The target is the ribonuclease VapC from Alphaproteobacteria.

Target sequence: MGSPALSLRLAGPALFDSNILIDFLSRRQEAEELILHAPGRLISVITTIEILAGTPEAAWPRARQVLSAFEELPLDDAVRDEAARIRRATRLKLPDAIILATARIHRLPLVTRNIRDFPEGSDGVILPYTLT

Starting minibinder: DLKAIVNLFLAIVPGMANPNNEEDKKEYEEAKAEAKRILKEIEASGKSPKEKKAELLKALKELKEEFEKKLAEIKKKQ

This is the structural model for those sequences.
Amino acid sequence: MGSPALSLRLAGPALFDSNILIDFLSRRQEAEELILHAPGRLISVITTIEILAGTPEAAWPRARQVLSAFEELPLDDAVRDEAARIRRATRLKLPDAIILATARIHRLPLVTRNIRDFPEGSDGVILPYTLT
Amino acid sequence: DLKAIVNLFLAIVPGMANPNNEEDKKEYEEAKAEAKRILKEIEASGKSPKEKKAELLKALKELKEEFEKKLAEIKKKQ
Repeated sequence: MGSPALSLRLAGPALFDSNILIDFLSRRQEAEELILHAPGRLISVITTIEILAGTPEAAWPRARQVLSAFEELPLDDAVRDEAARIRRATRLKLPDAIILATARIHRLPLVTRNIRDFPEGSDGVILPYTLT
Repeated sequence: DLKAIVNLFLAIVPGMANPNNEEDKKEYEEAKAEAKRILKEIEASGKSPKEKKAELLKALKELKEEFEKKLAEIKKKQ
């Protein structure tokens, strides 16, 4: 009974950052429990790109199977403009600014292990577990 | 969505099987078929969406454990 992640359940739909999906693809029990029990699973198109780029093409069938369980949100005009505002106001790298913008435009919490890079520690950014 | 849960489960299970082992591959295909049968049965039930999700997650956990046991038995023969 060594899974503290079983005590963390998301209250509603969430936008998942790439590191959570990478943890899932790497068979981390924490990510498996989180994602399997999630009420709604959304990602940015940036996350899709990052997962495929970081995965050998021979492994793309499995990566695509995982991605198919998520709703992919596009980089539309509203997200683009918000990402520009975030990029100007913060030190976030462009991929992270787009991901945060996507969460804000769609009123979703952002689930990520990389909480330190997000400037506000804001109500909208969730650290679901830590890896040791 | 129950189908999404099954797709996630089926992504977990292949990583457990040695792709160069014919018995592992056979066990994976049987687990895949069983997961699809379980999904079909649960979708056809008259239970609430919450009950269906809970039942599916429980059934898939049991199937994963069963699959792991079978793989361990295969490894012992080698």

All structures and binding effects described here come from computation, not from measurement.

The first mutant carries L8M, K53N and L57N and is predicted to bind much more weakly than the starting design. Before the changes, binder Leu8 on helix 1 sits among target Phe24, Ile35, Leu36, Arg41, Val66 and Ala69. On binder helix 3, Lys53 hydrogen bonds to the target backbone at His37 and Ala38, while Leu57 rests against target Leu36 and His37. The mutant cannot be placed reliably, so disrupted hydrophobic packing is only a plausible cause. The starting design remains the current lead.

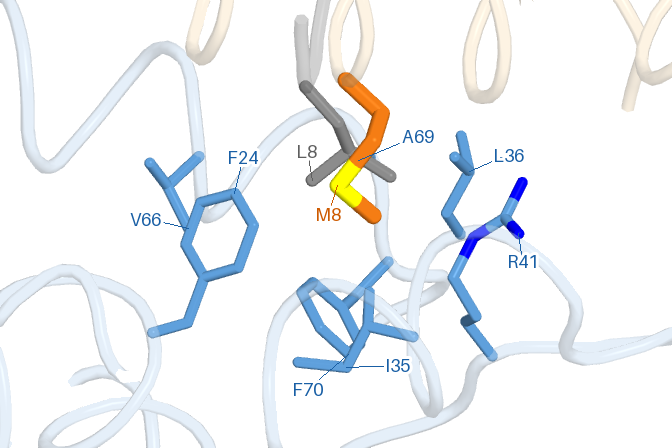
L8M among target Phe24, Ile35, Leu36 and Val66, with the old side chain in gray, the new one in orange and target residues in blue. Here and below, any dashes link polar atoms that lie close in one sampled model; a bond that most other predictions lack is treated as absent in the text.

Next come A4E and A11L, both on helix 1, and together they are expected to hurt badly. In the current lead, Ala4 lies against target Ala69, and the backbone of Ala11 hydrogen bonds to target Arg62. No dependable binding mode emerges for the mutant. The helix may lie too close to the target here to accept a glutamate or a leucine, though either change could be responsible.

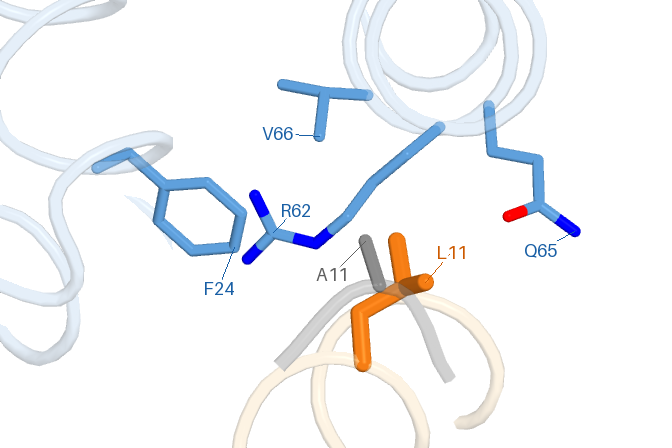
A11L beside target Phe24, Arg62, Gln65 and Val66.

With D1E, L8Y and L57Y, predicted binding is far weaker. Binder Asp1, ahead of helix 1, only grazes target Arg41, whereas both replaced leucines press on target Leu36. Tyrosine brings a wide ring and a hydroxyl that may fit this nonpolar surface poorly, but the mutant's position is too uncertain to confirm that.

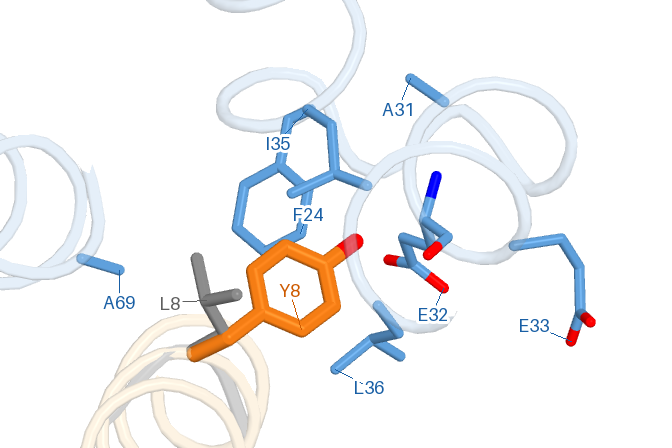
L8Y, overlaid on the earlier design's pose, near target Phe24, Glu32, Ile35 and Leu36.

The mutant with A11S and L57P is predicted to bind much more weakly. Its contacts do not explain why. Binder Ser11 keeps the backbone bond to target Arg62, and Pro57 still meets target Leu36 and His37. Binder Lys53 loses its bond to target Ala38, but Lys61 and Lys64 gain salt bridges to target Glu33 and Glu32, respectively. Proline may destabilize helix 3, or the serine hydroxyl may be unwelcome so near the target.

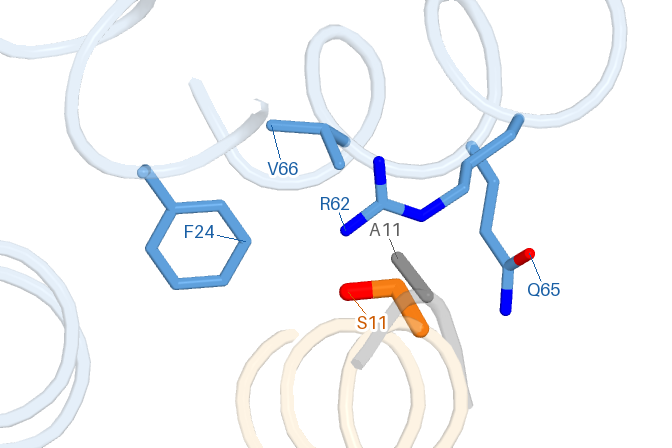
A11S with target Phe24, Arg62, Gln65 and Val66.

Combining L8V, F9I and K53Y is expected to hurt severely, and no trustworthy complex results. Valine is shorter than binder Leu8 and may fill less of the hydrophobic patch around target Phe24 and Ile35. Tyrosine lacks the charged amine that binder Lys53 offers the target backbone. Binder Phe9 has only glancing contact with target Leu36, although it could matter to the binder's own fold.

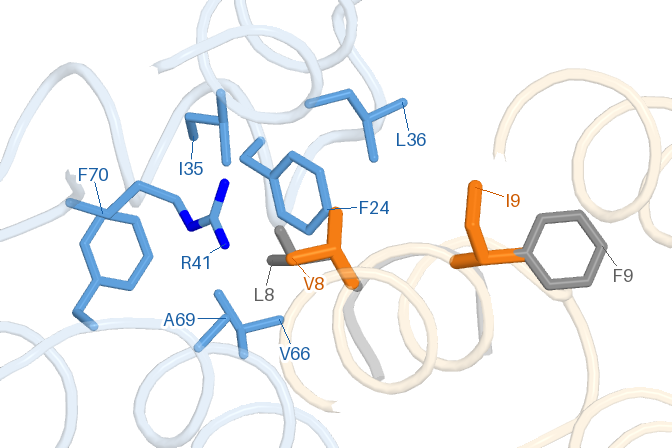
L8V and F9I facing target Phe24, Ile35, Leu36 and Phe70.

The mutant with K3V, N7K and P14M, all on helix 1, is predicted to bind much more tightly and becomes the current lead. Binder Lys7 keeps the backbone hydrogen bond that Asn7 makes to target Gln65, adds one to the backbone of target Ser68, and lies along Ser68 and Ala69. Binder Met14 reaches target Arg62, where Pro14 has no lasting contact. Position 3 stays clear of the target with either residue. Elsewhere, binder Leu8 loses touch with target Val66, and Lys64 no longer sits near the similarly charged target Arg27. Longer side chains and a helix relieved of proline could both contribute, but no change is tested alone.

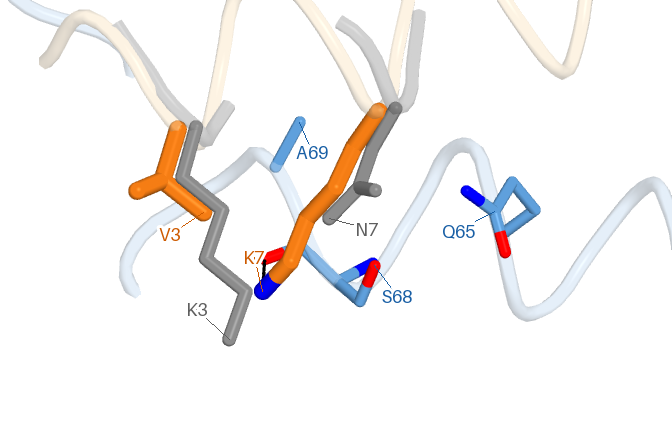
N7K and K3V, shown with target Gln65, Ser68 and Ala69.

Adding L10I and A11G is expected to help, and both changes join the current lead. Binder Ile10 settles against target Gln65, which Leu10 only brushes. Gly11 gives up alanine's packing on that glutamine but keeps the backbone bond to target Arg62, and binder Met14 now reaches Gln65 too. Removing the methyl group may let the helix sit closer, which would agree with the losses in the mutants carrying leucine or serine at position 11.

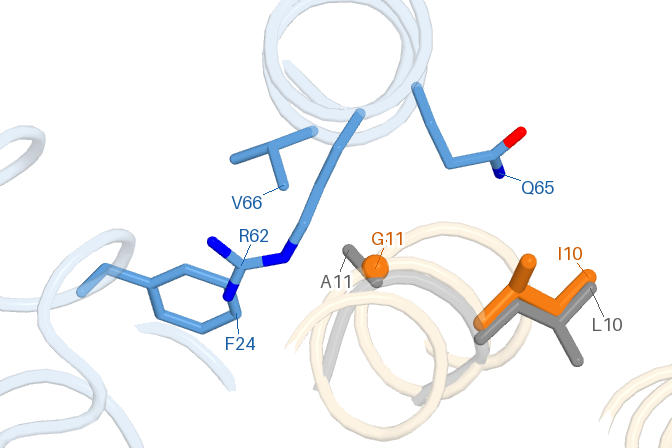
A11G and L10I next to target Phe24, Arg62, Gln65 and Val66.

Much weaker binding is predicted for L8D, I12Q and K53P. In the current lead, Leu8 and Ile12 sit a helical turn apart and share target Phe24 and Leu36. The mutant has no well-defined placement, but the chemistry suggests several costs: a charge facing a hydrophobic patch, a polar amide beside it, and a proline within helix 3.

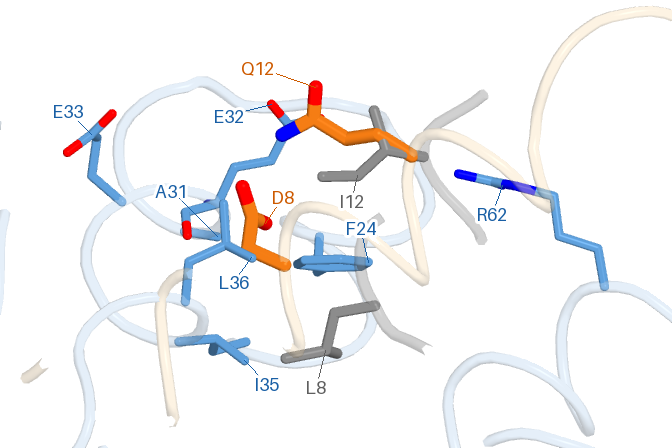
I12Q and L8D, superimposed on the earlier design's pose, near target Phe24, Glu32, Ile35 and Leu36.

The changes L8I, I12L and G15L are expected to hurt a great deal. Binder Ile8 keeps leucine's partners and adds target Phe70, while Leu12 holds target Phe24 and Glu32 but loses Leu36. Binder Leu15 presses against target Phe24, Leu25 and Arg27, where glycine makes almost no contact. The backbone bond to target Arg62 passes from binder Gly11 to Met14, Ala4 leaves target Ala69, and Lys53 loses its bond to target His37. The new side chains may shift helix 1 out of its preferred seat, so added contacts need not mean a better fit.

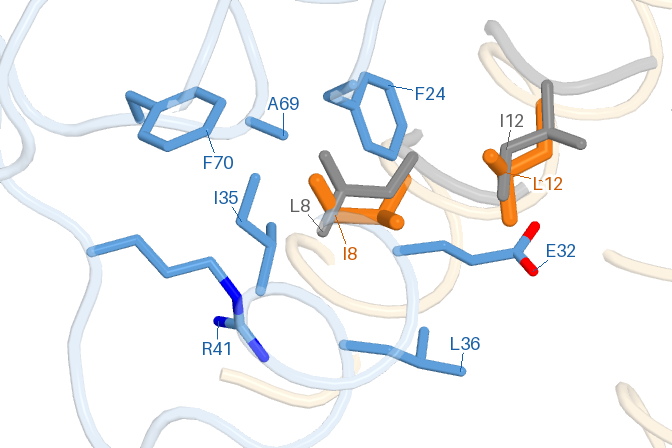
L8I and I12L against target Phe24, Glu32, Leu36 and Phe70.

I10V with K53Q leaves predicted binding about the same, and neither change is kept. Binder Val10, branched like isoleucine, still lies against target Gln65. Binder Gln53 loses the hydrogen bonds to target His37 and Ala38 and only skims His37, but it also removes a positive charge near target Arg41. Those bonds may be worth little, or relief of the repulsion may offset their loss.

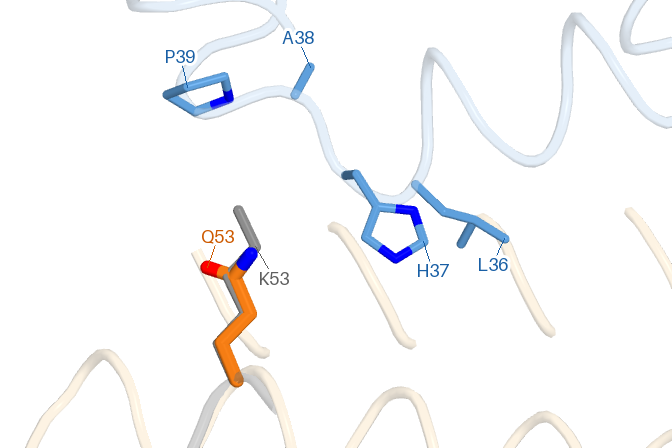
K53Q beside target Leu36, His37, Ala38 and Pro39.

A mutant bearing K7Y, L8D and K64N is predicted to bind far more weakly. In the current lead, Lys7 bonds to the backbone of target Ser68, and Lys64 on helix 3 forms a salt bridge with target Glu32. Both lysines go, and aspartate again replaces the central leucine. The cost of burying that charge is a likely cause, although the modelled complex is too uncertain to show new contacts.

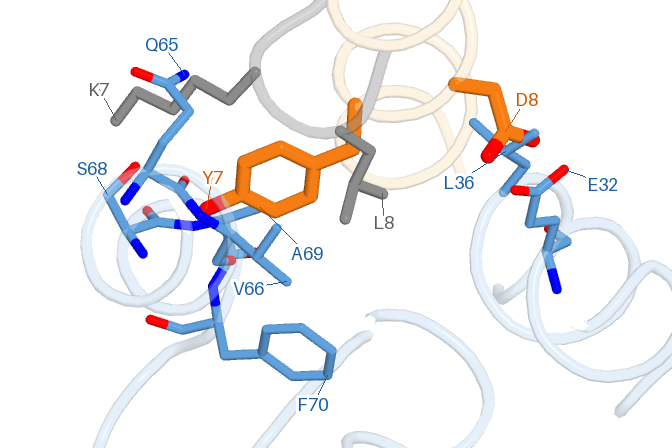
L8D and K7Y, placed on the earlier design's pose, with target Leu36, Gln65, Ser68 and Ala69.

Together, A4T, I5F and E68Q are expected to hurt. Binder Thr4 keeps target Ala69 and adds Arg41, and Phe5 makes fuller contact with target Leu36 than Ile5 does. On helix 3, Gln68 loses glutamate's faint contact with target Arg27, and Lys53 separates from target His37 and Ala38. Since the K53Q mutant tolerates a similar loss, this may be a sign of crowding near the start of helix 1 more than a cause in itself.

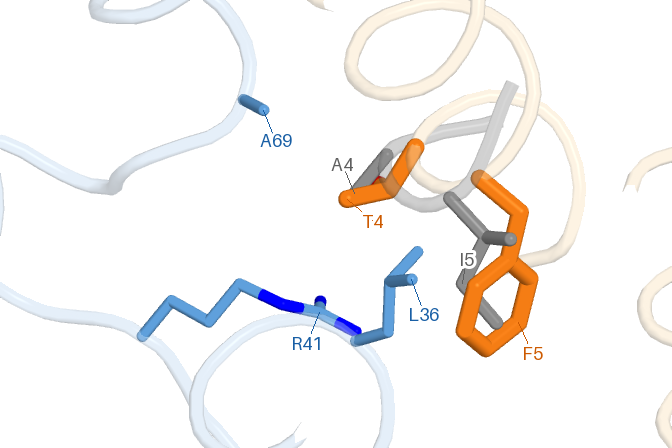
A4T and I5F near target Leu36, Arg41 and Ala69.

For I5W, I12M and M16Y, the prediction is much weaker binding. Binder Trp5 gains a hydrogen bond to the backbone of target Leu36, and Tyr16 keeps methionine's packing on target Arg27 while bonding to target Glu32. However, binder Met12 lacks isoleucine's contact with Leu36, and Lys53 again comes away from target His37 and Ala38. The new polar bonds apparently cannot make up for a poorer fit around target Leu36.

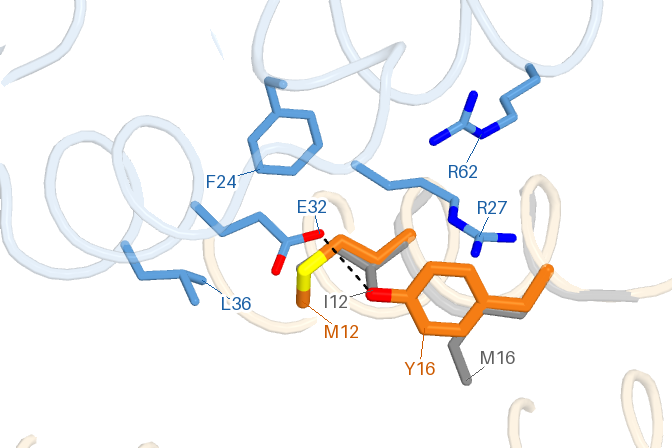
I12M and M16Y with target Phe24, Arg27, Glu32 and Leu36.

The mutant with D1Y, I5Q and K7I is predicted to bind more weakly. In the current lead, Asp1 forms a salt bridge with target Arg41, which tyrosine cannot replace. Binder Ile7 retains the backbone bond to target Gln65 and rests on Gln65 and Ala69, but loses target Ser68. Binder Gln5 gains a bond to the backbone of target Leu36, while Ala4 slips off target Ala69. Losing the interactions of the charged side chains plausibly outweighs the gain.

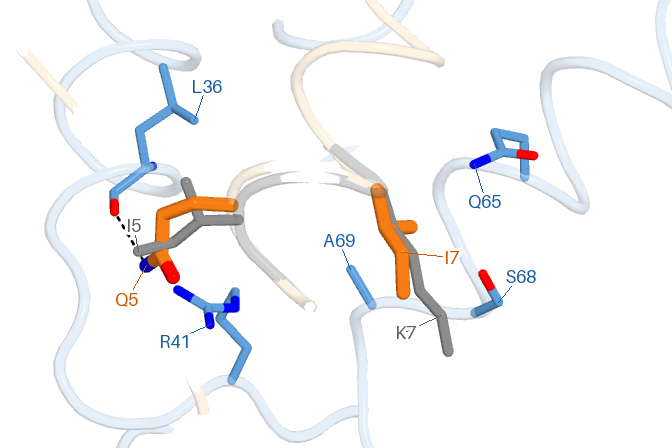
K7I and I5Q alongside target Leu36, Gln65, Ser68 and Ala69.

Introducing A4W, I12Y and M14W is expected to hurt. Binder Trp4 spreads from target Ala69 to Leu36 and Arg41, Tyr12 trades target Leu36 for Arg27, and Trp14 adds target Pro61 to methionine's partners. Meanwhile, binder Leu8 loses target Ile35 and Arg41, and Lys53 loses its bond to target His37. The large rings may prop the helix up, gaining surface at the expense of the central packing.

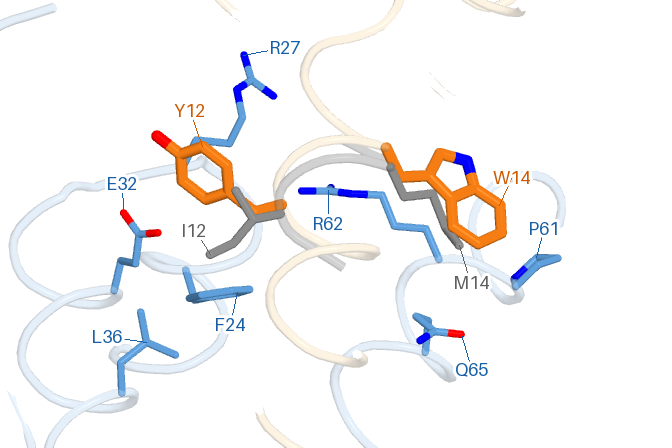
I12Y and M14W among target Phe24, Arg27, Pro61 and Arg62.

With M14E and M16E, the design is predicted to bind more weakly. Binder Glu14 stays against target Arg62 but loses Gln65, and Glu16 hardly reaches target Arg27. Binder Lys53 also lets go of target His37. Neither glutamate forms a salt bridge with its nearby arginine, which suggests that these positions do better by covering the arginines with nonpolar side chains.

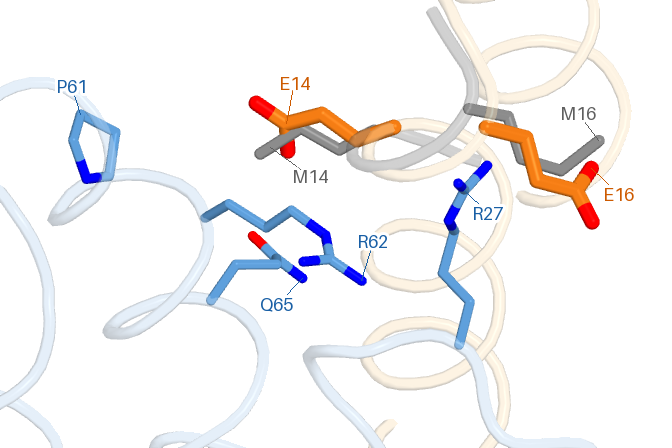
M14E and M16E beside target Arg27, Pro61, Arg62 and Gln65.

The best design overall is the current lead, which carries K3V, N7K, L10I, A11G and P14M. Its interface is modelled with confidence, and it is predicted to bind much more tightly than the starting design.

Final sequence: DLVAIVKLFIGIVMGMANPNNEEDKKEYEEAKAEAKRILKEIEASGKSPKEKKAELLKALKELKEEFEKKLAEIKKKQ

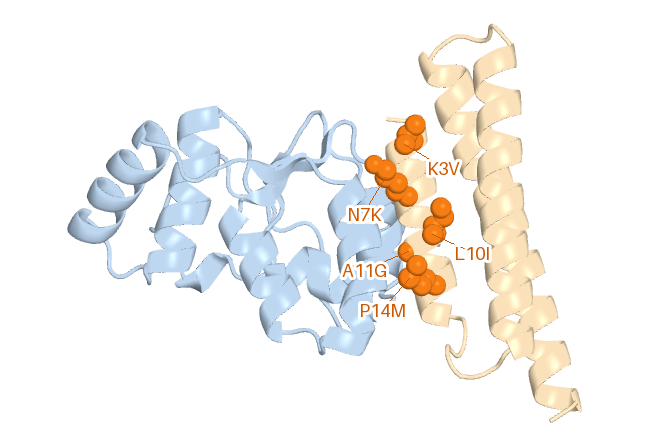
The whole final complex, with the target in pale blue, the binder in pale orange and side chains that differ from the start as orange spheres.

Against this target, the predictions favor a closely seated helix 1, with Leu8 and Ile12 covering the hydrophobic patch around target Phe24 and Leu36. Every mutant replacing either fares worse, although always with other changes present. Around that core they favor small residues (Ala4, Gly11 and Gly15), isoleucine or valine at position 10 against target Gln65, and Lys7 reaching the backbone of target Ser68. Flexible, nonpolar methionines at binder positions 14 and 16 suit target Arg62 and Arg27, respectively.

At the edges, binder Asp1 and Lys64 pair with target Arg41 and Glu32, and binder Leu57 covers target Leu36 and His37. Binder Lys53 bonds to the target backbone, but glutamine appears acceptable there. The predictions disfavor mutants with charged or polar residues in the core, prolines in the contacting helices, glutamates in place of both methionines, or extra bulk at positions 4, 5, 11 and 15, where new contacts can come at the cost of existing ones.